# A nanobody against FilI, mutation by mutation

The starting design is a 121-residue nanobody set against the histidine kinase FilI from Methanothrix harundinacea.

Target sequence: RDRLLSASAAASYSLLVNYDIDQIIIDVLQLLGEAVEADRAYIFENQTVDGEVLMSQRYEWTKGEVEPQINNPVLQSLPYHPDSSTFYEIISRGRPYVGLVKDLPESERAYLAPQGIVSILIVPIFVEDRLWGFIGFDDCHRERFWSNGEISVLQVAAGSIGGAFIR

Starting nanobody: DVQLVESGGGLVQPGGSLRLSCAASGFTFSRYHMGWFRQAPGKEREFIGAISDSGGSTKYADSEKGRFTISRDNSKNTLYLQMNSLRPEDTAVYYCAASRFWTESNEYDYWGQGTLVTVSS

Backbone model:
Amino acid sequence: RDRLLSASAAASYSLLVNYDIDQIIIDVLQLLGEAVEADRAYIFENQTVDGEVLMSQRYEWTKGEVEPQINNPVLQSLPYHPDSSTFYEIISRGRPYVGLVKDLPESERAYLAPQGIVSILIVPIFVEDRLWGFIGFDDCHRERFWSNGEISVLQVAAGSIGGAFIR
Amino acid sequence: DVQLVESGGGLVQPGGSLRLSCAASGFTFSRYHMGWFRQAPGKEREFIGAISDSGGSTKYADSEKGRFTISRDNSKNTLYLQMNSLRPEDTAVYYCAASRFWTESNEYDYWGQGTLVTVSS
């Protein structure tokens, strides 16, 4: 826990003082991902096409030999499936989306399970009060239990990331 | 008509043991992760621990320090909390709760009405 608080503080400071946003985001993902002992950390950006909100992966950090997904075309322009999943509704209200992949709707399992994800935590990123995208964390090995303390710290970090995108 | 009904509460002496039960109906029990919470007078509801839908994984709050054991019997739609080495500070109303998500979150889908446990000499 102390590691996660320290990592969140370091991430926030780095986002404030540096100007190379792409490299800073990757460094932040590494800091946060290592602190929570995740297998992947990543950021998706939303876009609206013909009235439909789609998500695309923009950044990724992976632990050791975990298979990267940054070049996976399935994760580009991916729909949220709001008719069969509550994912968009939950994160658009500022709430984290969290749990075991086996417990999620088929529309999400279809792209999460092939990545080897067992447990997932998603925290929304807002830019100027709009849902810009989200930061996510995967555990590919364990039925990971995400505590309220971990989630709260990561929500603060997501706010710092959103602030950096304004600049 | 979802119901979670706790039972087994009562008065127990310090150092004693008590086993709480939570009977579930109105939903598919084996598809839900279950949790135990408690609320002492004048305090916020606090997380005690959780057990996964199959019973294969458990998570306990650090504060209970190994005195409590959560188990479930999916064939009887029942969740259990075994409490040992009870102390006066364990006095509280104990609640069971059900969630589709494996997390500590305060927003469980279903909650019981609670059973009072009083630890006093």

Numbering runs sequentially along each chain, not by an antibody scheme. The nanobody's CDR3 loop lies across a target strand carrying Val98 and Leu100 and a target loop running from Glu143 to Ser147. Binder residues Phe47, Ala50, Lys59 and Trp102 gather around the target's Phe145, while binder Asp53 forms a salt bridge with target Lys102.

All structures and binding outcomes here are computed predictions, not measurements. Each mutant is built on and compared with the baseline, the best nanobody so far.

## CDR3 beside the target's Asn148

Q: If we make E104L, do we lose affinity?

A: Yes, predicted affinity falls, and the baseline stands. Binder Glu104 rests against target Phe145, Ser147 and Asn148 and hydrogen-bonds to the backbones of Trp146 and Asn148. Leucine's side chain cannot hydrogen-bond, which may matter in this polar spot, but the mutant cannot be placed reliably enough to tell.

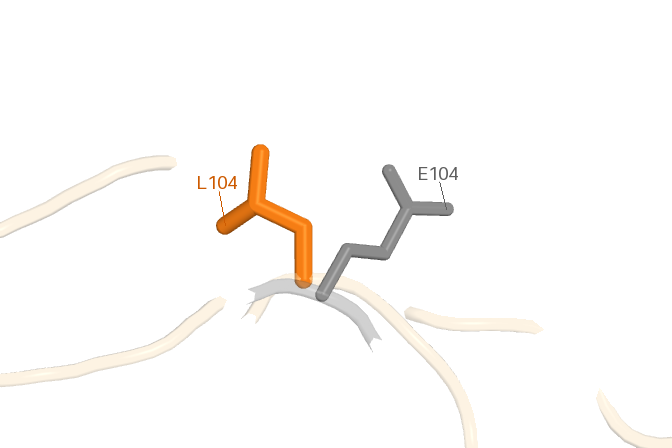
E104L, with the old binder laid onto the new pose, the old side chain gray and the new orange; target residues, blue in close-ups, are too distant to appear. These views use one predicted model apiece and draw its polar contacts as dashes; the text counts only contacts that most of the models share.

Q: N106F: keep or toss, binding-wise?

A: Toss; predicted binding probably worsens. Binder Asn106 only grazes target Asn148, so there is little contact to lose. The model is unsure how the phenylalanine mutant sits, leaving the cause open.

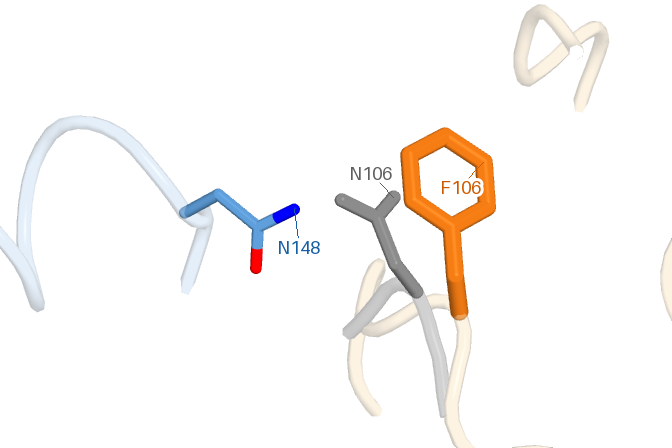
N106F beside target Asn148.

Q: Does N106S sacrifice binding strength?

A: No, predicted strength is roughly preserved. This mutant also lacks a dependable pose, but tolerance of a smaller polar residue suggests that asparagine's brush with target Asn148 contributes little. The baseline is unchanged.

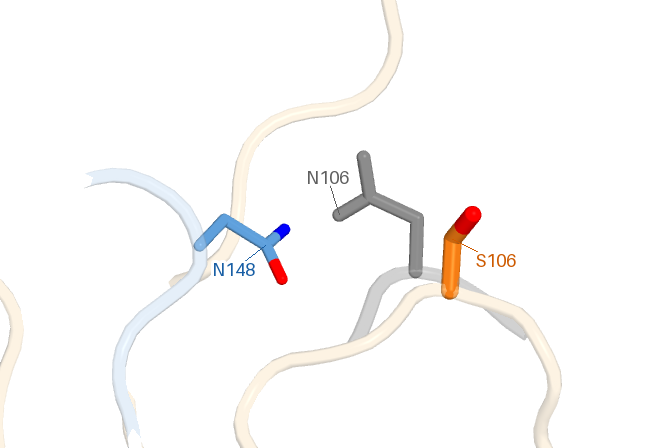
N106S beside target Asn148.

Q: Is N106Y likely to make the binder stickier toward the target?

A: Yes, it is predicted to be stickier, and N106Y enters the baseline. Where asparagine hardly reached the target, tyrosine lies against Val98 and hydrogen-bonds to the backbones of Pro96 and Val98. Since phenylalanine does not help, the hydroxyl plausibly makes the difference by anchoring the ring. Elsewhere, binder Ala50 loses contact with target Phe145, and binder Glu104 trades a backbone hydrogen bond with target Trp146 for one with Asn148.

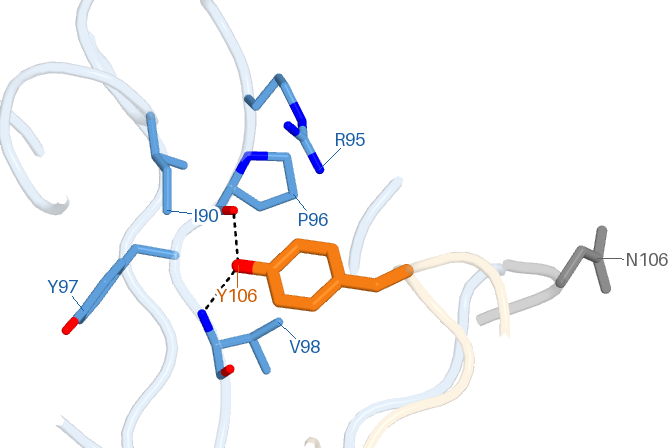
N106Y, with the old binder laid onto the new pose, among target Ile90, Arg95, Pro96, Tyr97 and Val98.

## Around the target's Phe145

Q: If we make S57R/E104Y, do we lose affinity?

A: Yes, predicted affinity falls sharply, and neither mutation is kept. In the baseline, binder Ser57 hydrogen-bonds to target Glu143, and binder Glu104 fits against target Phe145, Ser147 and Asn148. Two bulkier residues might crowd this stretch, but no trustworthy pose emerges, and the blame cannot be divided between them.

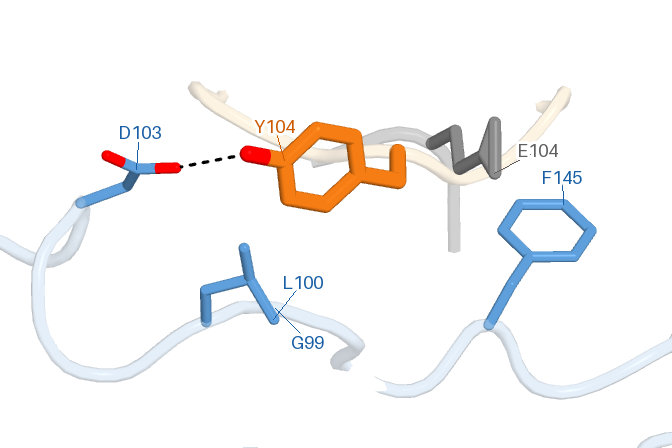
E104Y, with the old binder laid onto the new pose, near target Gly99, Leu100, Asp103 and Phe145.

Q: K59W: keep or toss, binding-wise?

A: Keep; predicted binding improves greatly, giving a new baseline. Lys59, in the binder's CDR2, touches target Phe145, whereas tryptophan covers both Phe145 and Ser147. Its broad, rigid ring probably makes a better partner for the target's aromatic side chain than a flexible, charged lysine does.

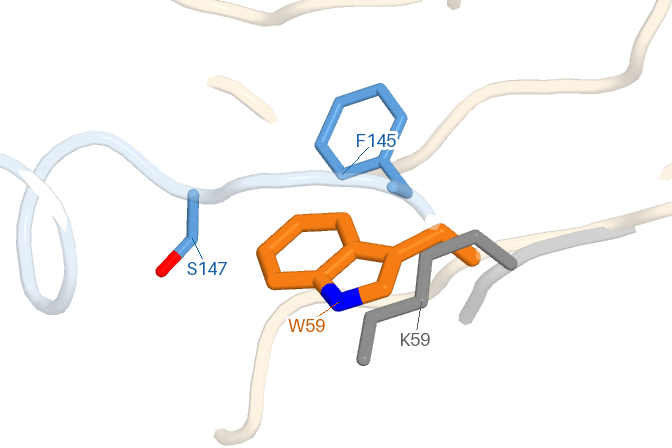
K59W with target Phe145 and Ser147.

Q: Does W102F sacrifice binding strength?

A: No, computed strength is about the same. Binder Trp102 contacts target Leu100, Glu143 and Phe145 and hydrogen-bonds to the Glu143 backbone. Phenylalanine gives up that bond but retains the packing and adds target Arg144, while binder Ala50 and Ser57 adjust their contacts. Aromatic packing therefore seems sufficient here. With no gain, Trp102 stays.

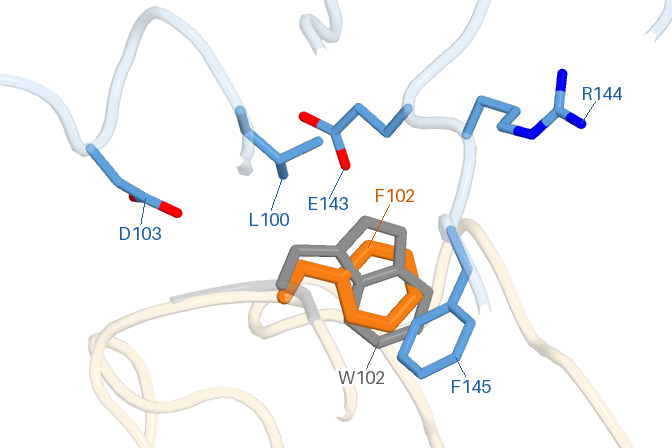
W102F among target Leu100, Asp103, Glu143, Arg144 and Phe145.

## CDR3 near the target's Pro96, Val98 and Ile151

Q: Is S105H likely to make the binder stickier toward the target?

A: No, predicted binding is essentially unchanged, and so is the baseline. Binder Ser105 only skims the target. Histidine reaches target Pro96 and Ile151 and hydrogen-bonds to Asn148, and binder Asp62 gains a salt bridge with target Arg1. The added contacts do not explain the flat result.

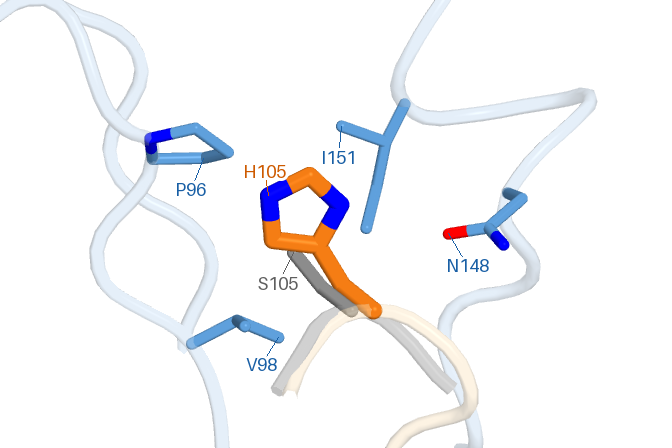
S105H with target Pro96, Val98, Asn148 and Ile151.

Q: If we make S105Y, do we lose affinity?

A: No, we are predicted to gain it, and S105Y is carried forward. In place of serine's faint contacts, tyrosine settles against target Pro96 and Ile151, and its backbone hydrogen-bonds to Asn148. Binder Ala50 regains target Phe145, and binder Glu104 recovers its backbone bond with target Trp146. Histidine reaches the same nonpolar pair, so tyrosine's advantage may lie in covering it with a larger, more hydrophobic ring.

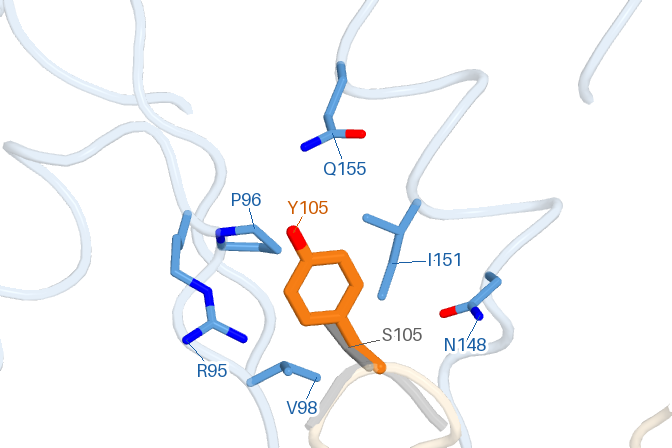
S105Y among target Arg95, Pro96, Val98, Asn148, Ile151 and Gln155.

Q: T103Y: keep or toss, binding-wise?

A: Toss; modelled binding becomes much worse. Binder Thr103 touches target Val98 and hydrogen-bonds to the Trp146 backbone. Tyrosine contacts both residues but loses that bond. Although a few contacts appear elsewhere, binder Tyr105 loses its packing with target Pro96 and its backbone bond to Asn148. The large ring probably disturbs the seating of CDR3.

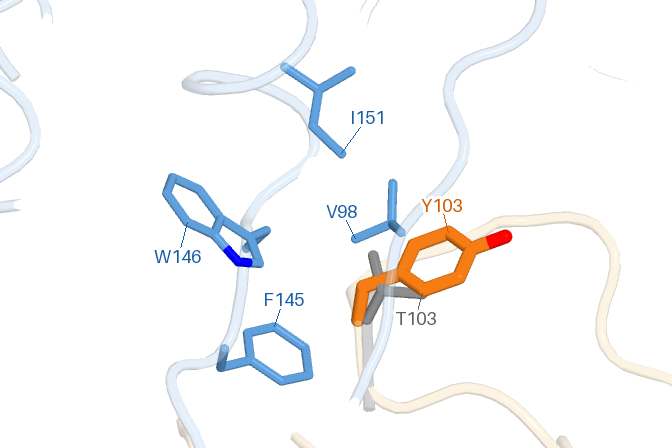
T103Y with target Val98, Phe145, Trp146 and Ile151.

## CDR2 facing the target's Phe145 and Ser147

Q: Does W59L sacrifice binding strength?

A: Yes, a great deal of predicted strength is lost, so Trp59 stays. Leucine still touches target Phe145 but, unlike tryptophan, misses Ser147. Binder Phe47 and Ala50 also lose contact with target Phe145, suggesting that the cluster around it loosens.

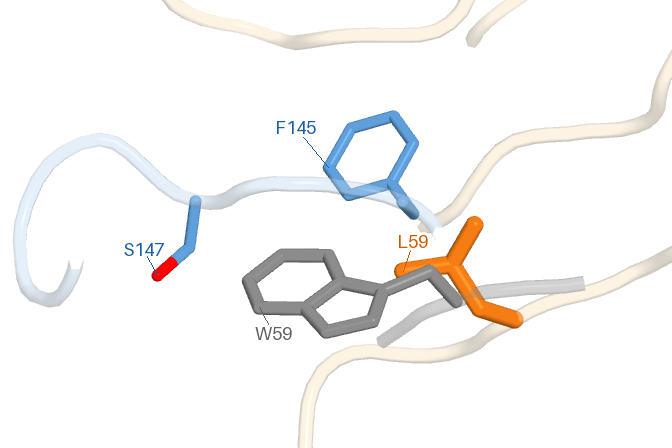
W59L with target Phe145 and Ser147.

Q: Is W59V likely to make the binder stickier toward the target?

A: No, it is expected to be less sticky, and the baseline holds. Valine likewise keeps target Phe145 and loses Ser147, while binder Tyr106 picks up target Arg95. Binder Phe47 and Ala50 retain their contacts, which may explain the milder drop than with leucine. Hydrophobicity alone seems unable to replace tryptophan's breadth.

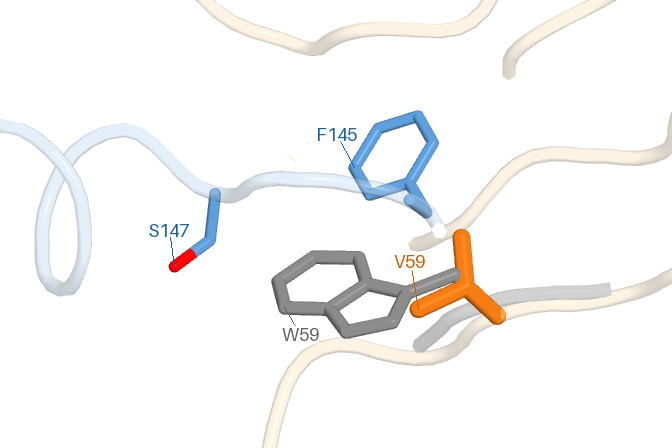
W59V with target Phe145 and Ser147.

## Along the target from Arg95 to Asp103

Q: If we make D53Q/T103L, do we lose affinity?

A: Yes, computed affinity drops steeply, and both mutations are discarded. Binder Asp53 pairs with target Lys102, though it also sits near the like charges of target Asp103 and Glu143. Neutral glutamine would remove attraction and repulsion alike. Leucine lacks the hydroxyl of binder Thr103, a residue that bonds to the target's Trp146 backbone. With the mutant's placement uncertain, either change or both could be responsible.

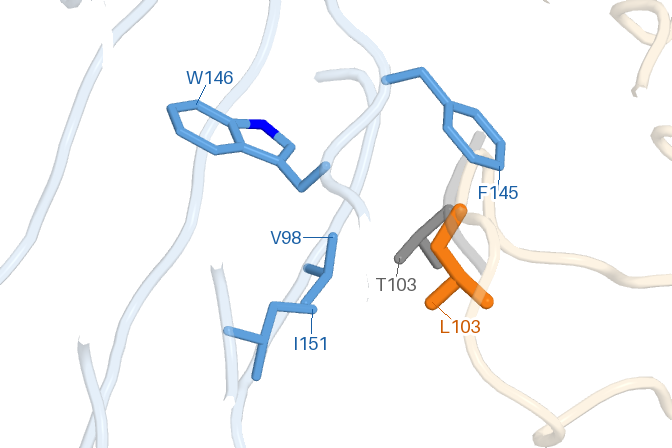
T103L with target Val98, Phe145, Trp146 and Ile151.

Q: Y106W: keep or toss, binding-wise?

A: Either; predicted binding is about the same, so Tyr106 remains. Tryptophan forfeits tyrosine's hydrogen bonds to the target backbone at Pro96 and Val98 but spreads across Ile90, Arg95 and Val98. Binder Arg100 also gains a salt bridge with target Asp103. These gains may offset the lost bonds.

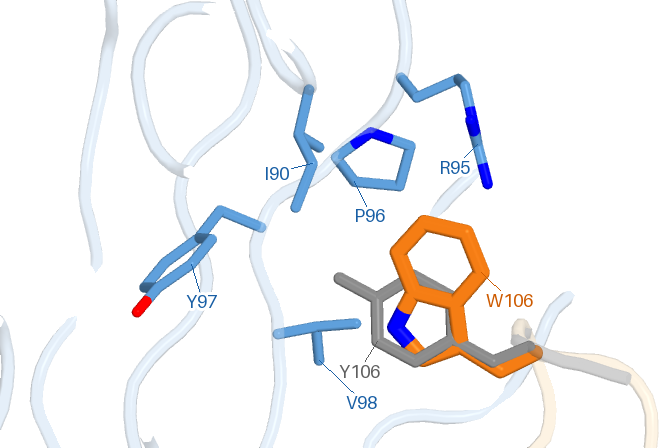
Y106W among target Ile90, Arg95, Pro96, Tyr97 and Val98.

## The whole interface

The best design carries K59W/S105Y/N106Y. It has a confidently modelled interface and is predicted to bind far better than the start.

Final nanobody: DVQLVESGGGLVQPGGSLRLSCAASGFTFSRYHMGWFRQAPGKEREFIGAISDSGGSTWYADSEKGRFTISRDNSKNTLYLQMNSLRPEDTAVYYCAASRFWTEYYEYDYWGQGTLVTVSS

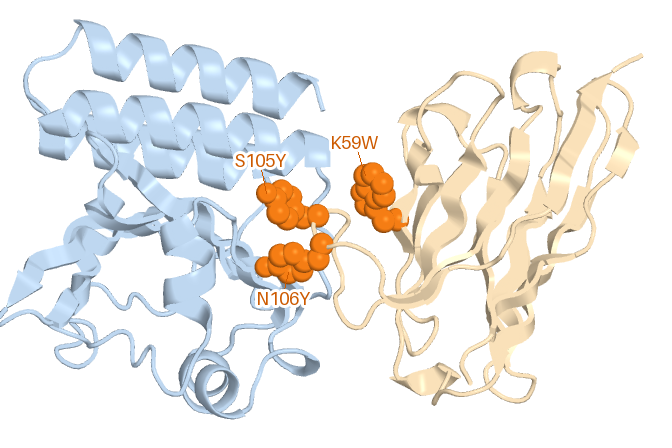
The final complex, with the target pale blue, the binder pale orange and the side chains changed by K59W/S105Y/N106Y as orange spheres.

The predictions favor a binder that surrounds target Phe145 with aromatic surface: tryptophan at binder position 59, supported by Phe47, Ala50 and either tryptophan or phenylalanine at 102. They also favor tyrosine at binder 105, against target Pro96 and Ile151. Binder 106 does best with a ring that either bonds to the target backbone, as tyrosine does, or packs widely, as tryptophan does.

Among the binder's polar residues, the predictions favor keeping Thr103 and Glu104, which hydrogen-bond to the target backbone at Trp146 and Asn148. Binder Asp53 and Ser57 are reasonable to retain, though neither is changed alone. The choices to avoid are smaller aliphatic residues at binder 59, bulk at 103, leucine at 104 and probably phenylalanine at 106.